# Reading a minibinder's interface with GldH

The binder covers a stretch of β-strands and neighbouring loops on the gliding motility lipoprotein GldH from Lewinellaceae, a surface where aromatic rings mix with polar side chains. Every structure and binding effect here comes from computation, not experiment.

Target sequence: MSLRLTTGLPLLLALLSACGPEITFQEESDLGPAGWAYADSVAFTFPVTDTSARYDLVLSVTHTQDFPFQNFYTRLATHLPDGTVLTQPLSLQLADTFGDWYGECSGTECTADISLQTGTRFTQLGEHRLVVAQFSRQDPLEEVTGIGFRIVKREE

Starting 64-residue minibinder: NDFDDFDELFGEDYDFFPMLDLEEIKKMSEEEAIAYYEKHKKFVDKNLEKFQKKKGQKFLGVVQ

Predicted complex (target, then binder):
């Protein structure tokens, strides 16, 4: 019986690859070239099937390098399966105190990941809907080109 | 409208949430930029905190 070290190594690498983050939901919405109108909203509808697992909730923002502000404001509405609607304002920080972008930039666009929650549990099973609208009193809000939302399941 | 409660709390007399202008920040010294950010953040956070306390709700319907 010849159990070679090289045979064990490929199996170990495959196991490491299988242990990566589990994205259970990911959607992105393009905001169009005219900018983000104040009356427009983006909605993300996702099922929750496990209230004991822990998740990271991440909002992504794609903006041009010509975006003129350090931040912009949003309103979030969360529609829970029981019919409850939760609302909260949120300031999204796109640059640091000195005006350097947080996001990863490629060409003329940057994408910032905004952690909404880390290691959190949902309280209800069923369909949830997250609605995001800009609240920056700019109509339209220009140079923001995309909004995405993802849910990442943590390992046990 | 999903956001009617915002009009109730922030109304037409509440012209409150300026964005931080990057062109102005880049003209500032390091000390000026820090002070500008801190003054703005304190003002905004105080008003956003009032909104969340008044609603009494968990963020996004999740728990730690």
């Amino acid at each position: 019986m010849s159990l070679r070290l090289t045979t064990g190594l490929p199996l170990l690498l495959a196991l490491l690859s299988a242990c990566g983050p589990e994205i259970t939901f990911q959607e992105e919405s393009d905001l169009g070239p005219a900018g983000w109108a104040y009356a427009d909203s983006v909605a993300f509808t996702f099922p929750v099937t496990d209230t004991s697992a822990r998740y990271d909730l991440v909002l992504s923002v794609t903006h041009t390098q010509d975006f003129p502000f350090q931040n912009f404001y949003t309103r979030l509405a969360t529609h829970l399966p029981d019919g409850t609607v939760l609302t909260q304002p949120l300031s999204l920080q796109l640059a640091d105190t000195f005006g350097d972008w947080y996001g990863e930039c490629s060409g003329t666009e940057c994408t910032a990941d905004i952690s909404l929650q880390t290691g959190t549990r949902f309280t209800q099973l069923g369909e949830h809907r997250l609605v995001v609208a800009q609240f920056s009193r700019q109509d339209p809000l220009e140079e923001v080109t995309g909004i995405g939302f993802r849910i990442v399941k943590r390992e046990e | 409208n999903d956001f009617d409660d915002f009009d109730e709390l922030f109304g037409e007399d509440y012209d409150f949430f300026p964005m931080l202008d990057l062109e102005e920040i880049k003209k500032m010294s390091e000390e000026e930029a820090i002070a500008y950010y801190e003054k703005h953040k304190k003002f905004v956070d105080k008003n956003l905190e009032k909104f969340q306390k008044k609603k009494g709700q968990k963020f996004l319907g999740v728990v730690q």

Target residues are always identified as such; all others belong to the binder. Each design is built on the best design so far and compared with it, and its substitutions are kept only where stated.

## The central loop and helix 3

Would Phe17Val with Ile34Phe be predicted to bind less well than the starting design? Yes, less well. In the central loop, Phe17 rests against target Tyr73 and Phe135. The binder shifts, and the smaller valine meets target Gln70 and Asn71 instead. In helix 3, Phe34 loses isoleucine's contact with target Phe98. Either loss could matter.

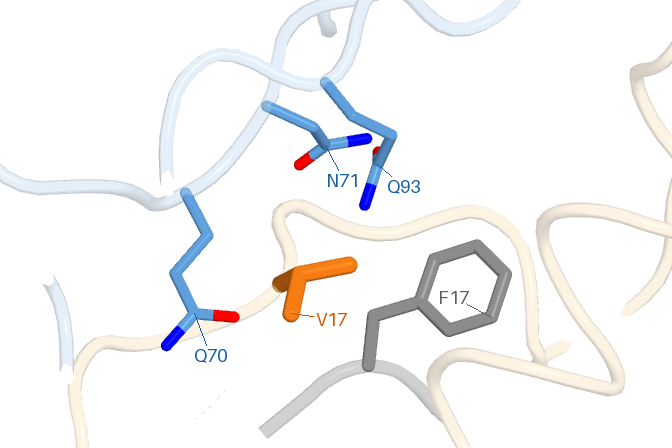
Phe17Val near target Gln70, Asn71 and Gln93, with the old binder overlaid on the new pose, the old side chain gray, the new orange and target residues blue. Dashes in these pictures mark polar contacts in a single prediction; the text goes by what most predictions agree on, which may be fewer bonds.

Does Asn47Ile with Leu48Phe favour or disfavour binding? It favours predicted binding. In helix 3, Leu48 touches only target Pro89, whereas phenylalanine also reaches target Tyr73 and Leu90. The broad ring plausibly covers this nonpolar patch better. Position 47 makes no lasting contact either way, though it may help indirectly. Both substitutions are kept.

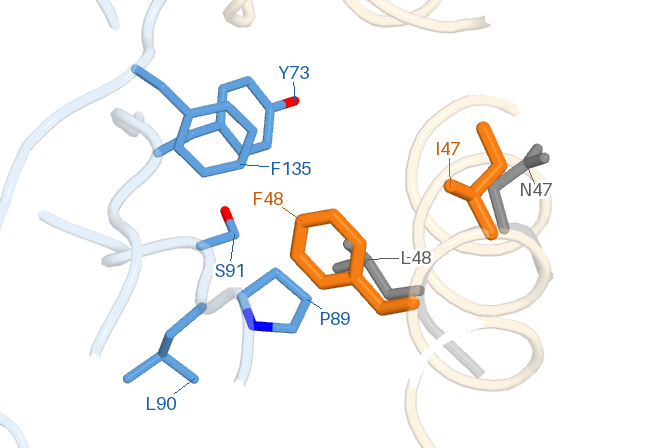
Leu48Phe and Asn47Ile, with target Tyr73, Pro89 and Leu90.

Before ordering Asp21Leu with Phe51Gln and Lys58Leu, should we expect better or worse binding? Worse; predicted binding drops. Leu21 gains contact with target Phe69, while loop position 58 stays peripheral. In helix 3, Gln51 still meets target Pro89, but a polar amide may suit proline less than an aromatic ring does.

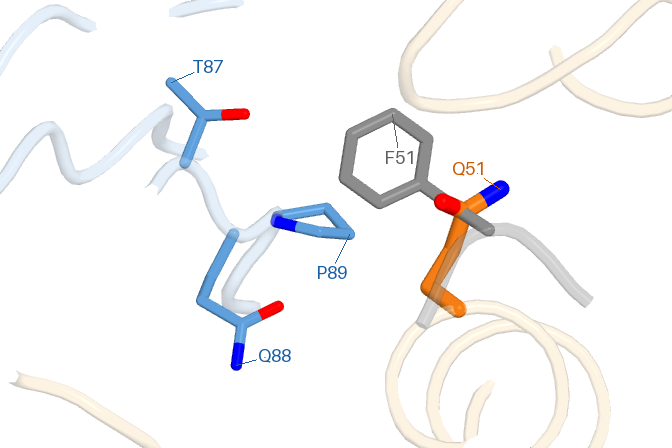
Phe51Gln beside target Thr87, Gln88 and Pro89.

Would Pro18Glu with Met19Tyr bind better or worse than the best design so far? Far worse, by prediction. Flexible Met19 nestles among target residues including Phe69, Phe72, Tyr73 and Leu141, and the Pro18 backbone hydrogen-bonds to target Tyr73. The variant cannot be placed reliably, so we can only suspect that tyrosine fits badly or that the loop needs proline's stiffness.

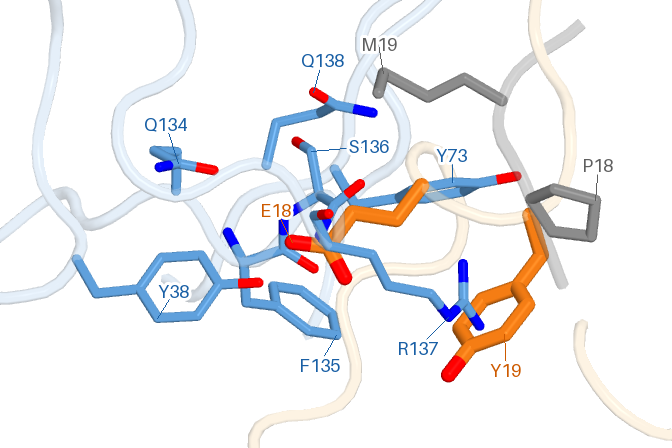
Met19Tyr and Pro18Glu overlaid on the earlier pose, near target Tyr73, Ser136 and Gln138.

## Helix 1, helix 3 and their neighbouring loops

What happens to binding with Phe6Ile, Phe17Ala and Val44Ala? It is predicted to fall sharply. In helix 1, position 6 trades target Arg75, Thr87, Gln88 and Pro89 for target Phe135 alone. Both alanines lose contact with target Tyr73. Shrinking these side chains together probably leaves too little nonpolar surface buried.

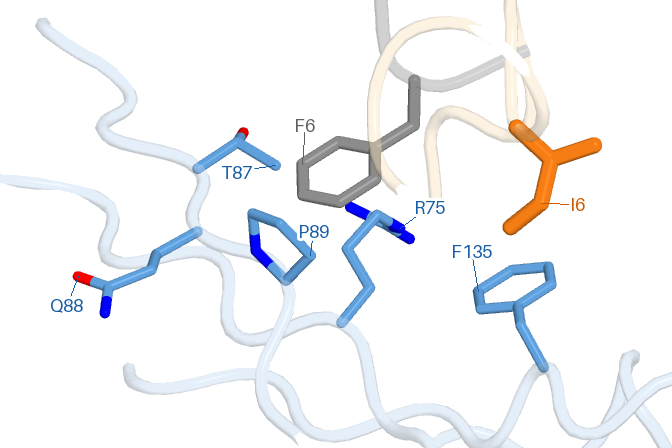
Phe6Ile with target Arg75, Pro89 and Phe135.

Would Leu20Glu with Glu30Lys and Phe51His bind less well? Yes, far less well in the prediction. Leu20 lies against target Gln70 and hydrogen-bonds through its backbone to target Gln70 and Asn71; glutamate only grazes that loop. Lys30 retains target Phe98, and His51 retains target Pro89 while adding a hydrogen bond, so suspicion falls mainly on position 20.

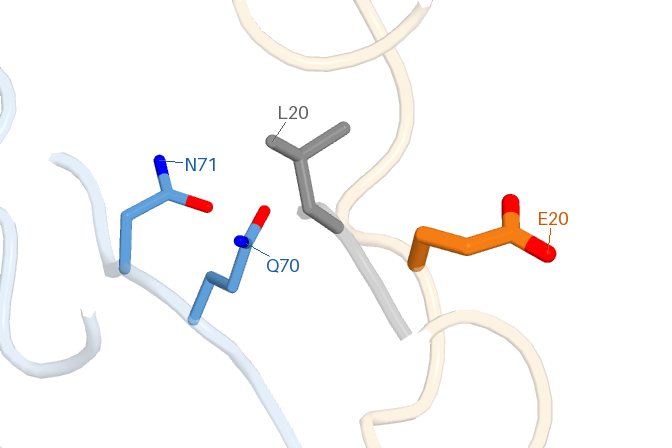
Leu20Glu beside target Gln70 and Asn71.

Do Ala33Leu, Ile34Gln and Tyr37Trp together favour binding? They are predicted to disfavour it. Trp37 keeps target Thr97 and adds target Gln70, but positions 33 and 34 both leave target Phe98. The larger ring apparently cannot make up for what helix 3 and the central loop lose, including Phe17's aromatic contacts.

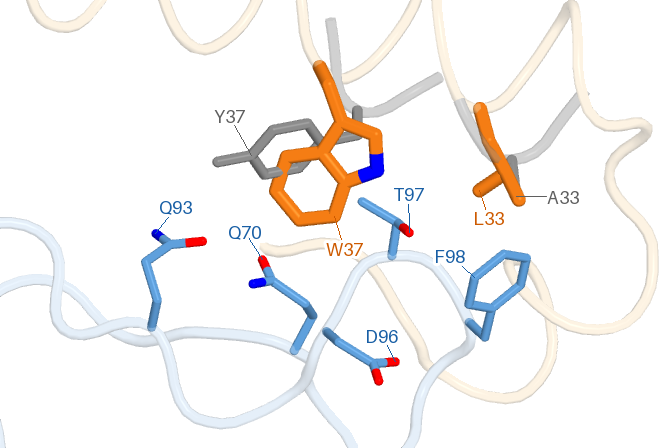
Tyr37Trp and Ala33Leu near target Gln70, Thr97 and Phe98.

Is a design with Phe3Trp, Phe48Gln and Gln57Val worth ordering? Its predicted binding is far worse. Near the N-terminus, Phe3 occupies a patch including target Leu76, Ala77 and Val131, which tryptophan leaves, perhaps because of its bulk. Gln48 only brushes target Pro89, and Val57 loses a hydrogen bond to target Thr87. These losses cannot be separated.

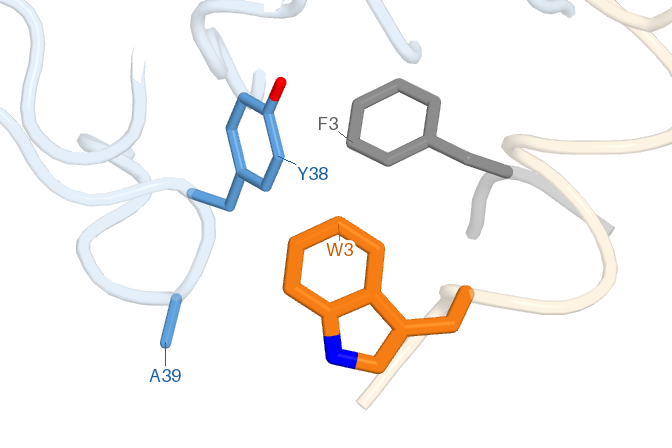
Phe3Trp near target Tyr38 and Ala39, with the old binder overlaid on the new pose.

Would Tyr14Ala with Lys58Thr bind better or worse? Neither; the prediction is about the same. Alanine gives up the contacts that Tyr14, in helix 1, makes with target Tyr38, Phe135 and Arg137, while position 58 stays marginal. Phe6 picks up target Phe135, which may compensate. A visible contact need not be an essential one.

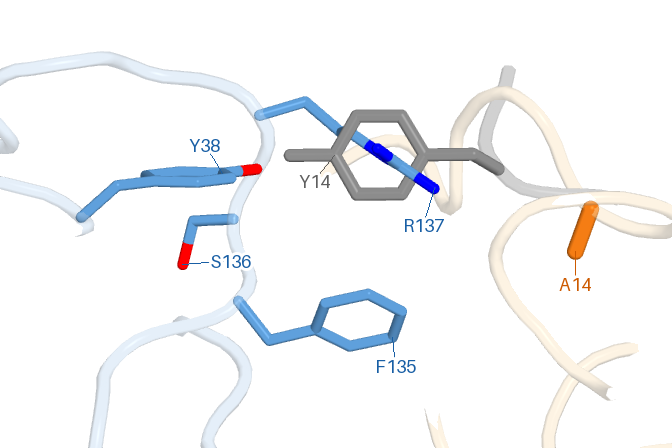
Tyr14Ala with target Tyr38, Phe135 and Arg137.

What happens with Pro18Met, Phe48Thr and Phe59Gln? Predicted binding goes down. Met18 preserves the backbone hydrogen bond to target Tyr73. Thr48, however, loses the patch around target Pro89, and Gln59, in the C-terminal tail, loses the one around target Leu76 and Leu116. Replacing both rings with polar groups probably costs packing.

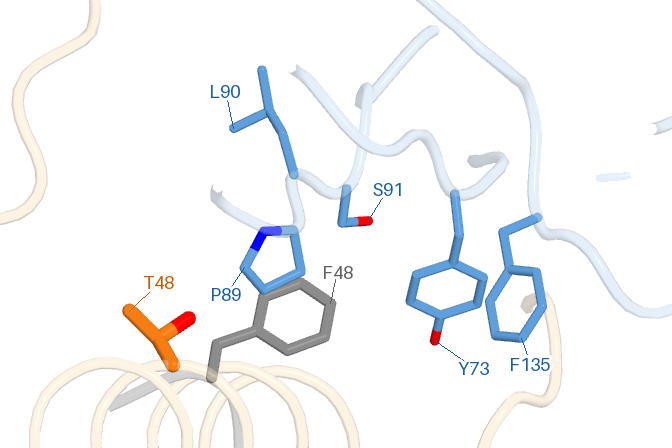
Phe48Thr with target Tyr73, Pro89 and Leu90.

Would Phe51Tyr with Lys58Gly and Phe59Asn bind less well? No, it is predicted to bind better. Tyr51 keeps a ring against target Pro89 and adds a hydrogen bond to target Thr87. Gly58 and Asn59 hardly touch the target, but Leu60 now reaches target Leu57, and Gly61 pairs backbones with target Thr123. Glycine and asparagine readily form turns and may let the tail settle. All three substitutions are kept, so Phe59 is dispensable in this setting.

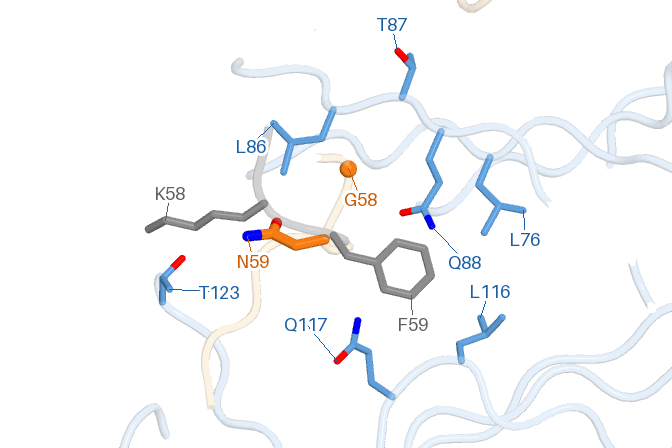
Phe59Asn and Lys58Gly near target Leu86, Gln88 and Gln117.

Does Asp5Ser with Tyr14Ala and Leu20Glu favour or disfavour binding? It strongly disfavours predicted binding, and no dependable pose emerges. Beforehand, Asp5 has no lasting contact, Tyr14 engages target Phe135 and Arg137, and Leu20 holds target Gln70. Tyr14Ala is tolerated in an earlier design, whereas Leu20Glu again accompanies a large drop, making glutamate the likelier cause.

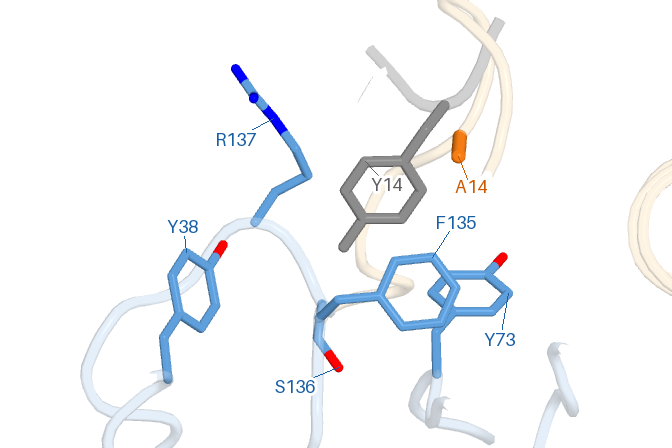
Tyr14Ala overlaid on the earlier pose, near target Phe135 and Arg137.

## The chain ends and the central loop

If we order Asp2Ile with Val62Ala, should we expect better or worse binding? Far worse, the prediction says. Asp2 hydrogen-bonds to target His79, while Val62 sits among target Gln117, Thr120, Arg121 and Phe122. The variant's placement is uncertain, but removing a polar group and trimming a nonpolar one could loosen both ends.

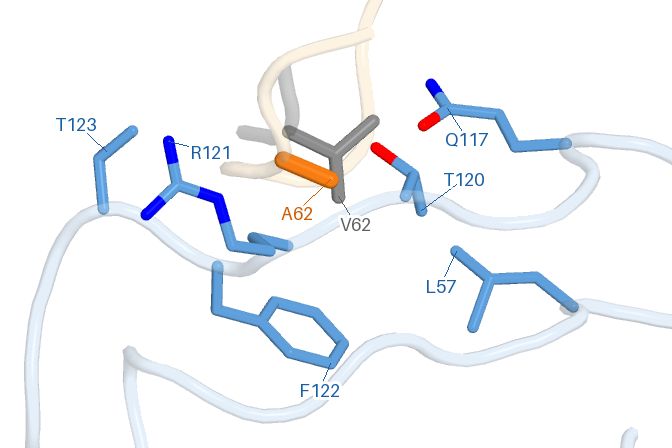
Val62Ala with target Gln117, Thr120, Arg121 and Phe122.

Would Leu20Arg with Val63Leu bind better or worse? Worse, as modelled. Arg20 preserves leucine's backbone bonds and adds hydrogen bonds to target Gln70 and Gln93. Leu63 finds new neighbours, including target Leu57 and Phe122, but loses valine's backbone bonds to target Thr120 and Arg121. Disturbing the tail's alignment may outweigh the gains.

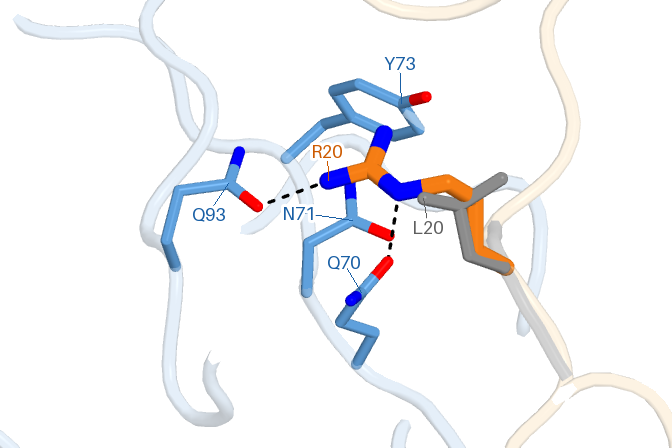
Leu20Arg beside target Gln70, Asn71 and Gln93.

What happens with Tyr14Phe, Tyr51Phe and Val62Ala? Computed binding falls steeply, with no trustworthy pose. The phenylalanines lack hydroxyls for the bonds that Tyr14 makes to target Phe135 and Arg137 and that Tyr51 makes to target Thr87. Val62Ala again accompanies a large loss, suggesting that packing near target Phe122 matters, though it is never tested alone.

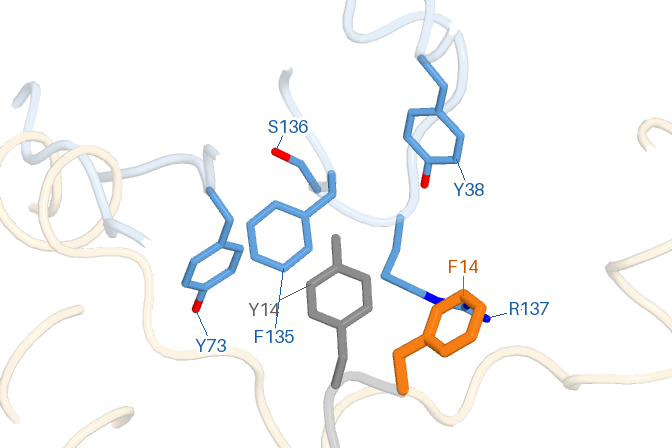
Tyr14Phe overlaid on the earlier pose, near target Phe135, Ser136 and Arg137.

Would Tyr14Ala with Val63Leu bind less well? Yes, it is expected to. Ala14 only skims target Arg137. Leu63 loses valine's hold on target Thr120, Arg121 and Thr123, and Leu60 and Gly61 lose contacts too. Both designs containing Val63Leu disturb the tail, perhaps because β-branched valine better supports an extended backbone.

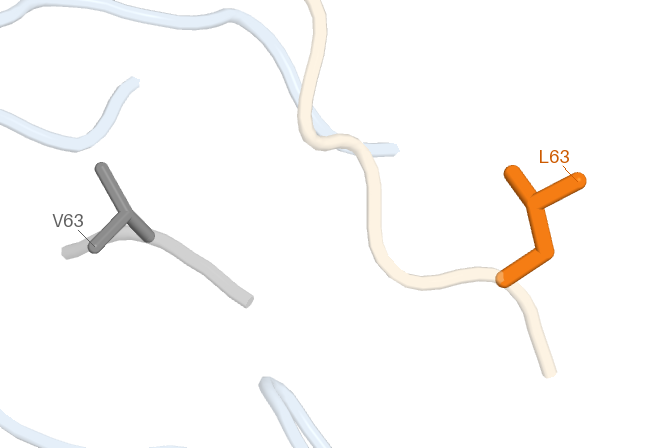
Val63Leu, with the old binder overlaid on the new pose and no target residue near enough to draw.

Does Asp2Phe with Val62Trp favour or disfavour binding? It disfavours modelled binding. Trp62 stays in roughly valine's site. Phe2 moves from target Ala77 and His79 to target Arg75 and Phe135, and Phe3 loses much of its own patch. The N-terminal rearrangement looks the likelier cost.

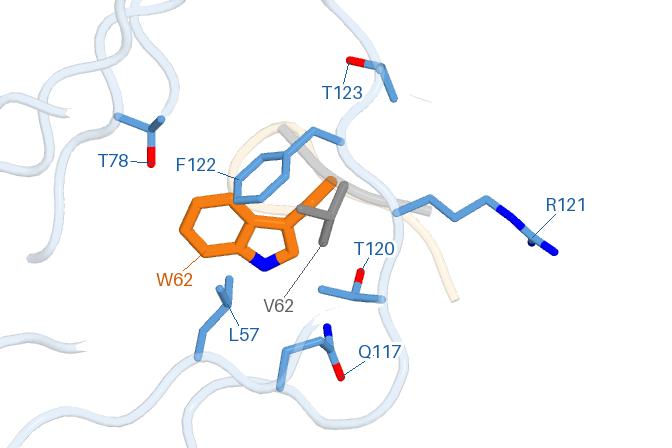
Val62Trp among target Leu57, Gln117, Thr120 and Phe122.

Would Met19Lys with Ile34His be a better design to order? No, predicted binding drops greatly. The pose changes: Lys19 leaves methionine's site by target Phe72 and Tyr73 for one by target Pro68 and Trp101, and His34 loses target Phe98. A charged group is plausibly unwelcome in methionine's aromatic surroundings.

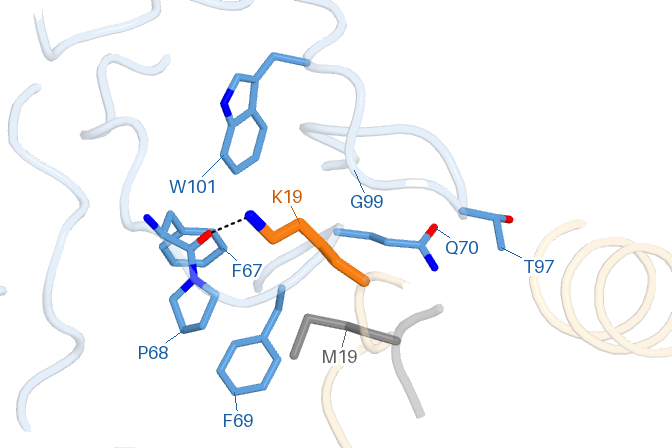
Met19Lys near target Phe67, Pro68 and Trp101, with the old binder overlaid on the new pose.

## The whole interface

The best design overall carries Asn47Ile, Leu48Phe, Phe51Tyr, Lys58Gly and Phe59Asn. It is predicted to bind far better than the start, with a confidently modelled interface.

Final sequence: NDFDDFDELFGEDYDFFPMLDLEEIKKMSEEEAIAYYEKHKKFVDKIFEKYQKKKGQGNLGVVQ

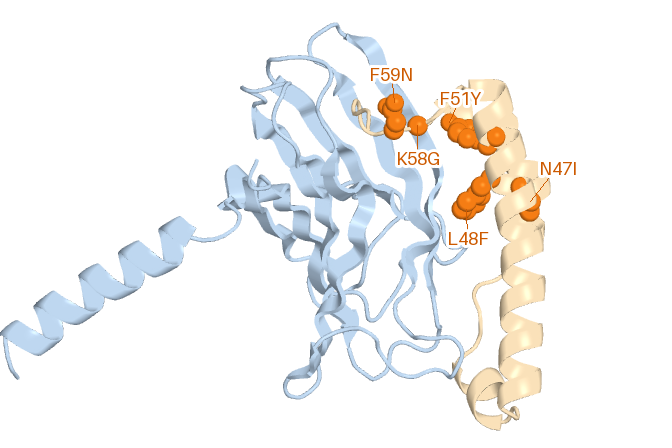
The final complex, with the target pale blue, the binder pale orange and side chains that differ from the start as orange spheres.

So what does this target want? Because the substitutions come in groups, each preference is an inference. Across the target's strands, the predictions favour aromatic rings: Phe3 by target Ala77, Phe6 by target Arg75, Phe48 bridging target Tyr73 and Pro89, and Tyr51 with a hydroxyl for target Thr87.

Against the target's loops, they favour nonpolar Met19, Leu20 and Ile34, with Phe17 nearby on target Tyr73. At the ends, they favour polar Asp2, turn-friendly residues at 58 and 59, and valines at 62 and 63 that keep the tail's backbone paired with the target.

The predictions discourage charge or a bulky ring at 19, glutamate at 20, polar replacements at 34 and 48, tryptophan at 3, alanine at 62 and leucine at 63. Above all, they favour adding contacts while leaving the existing packing and backbone hydrogen bonds at these positions intact.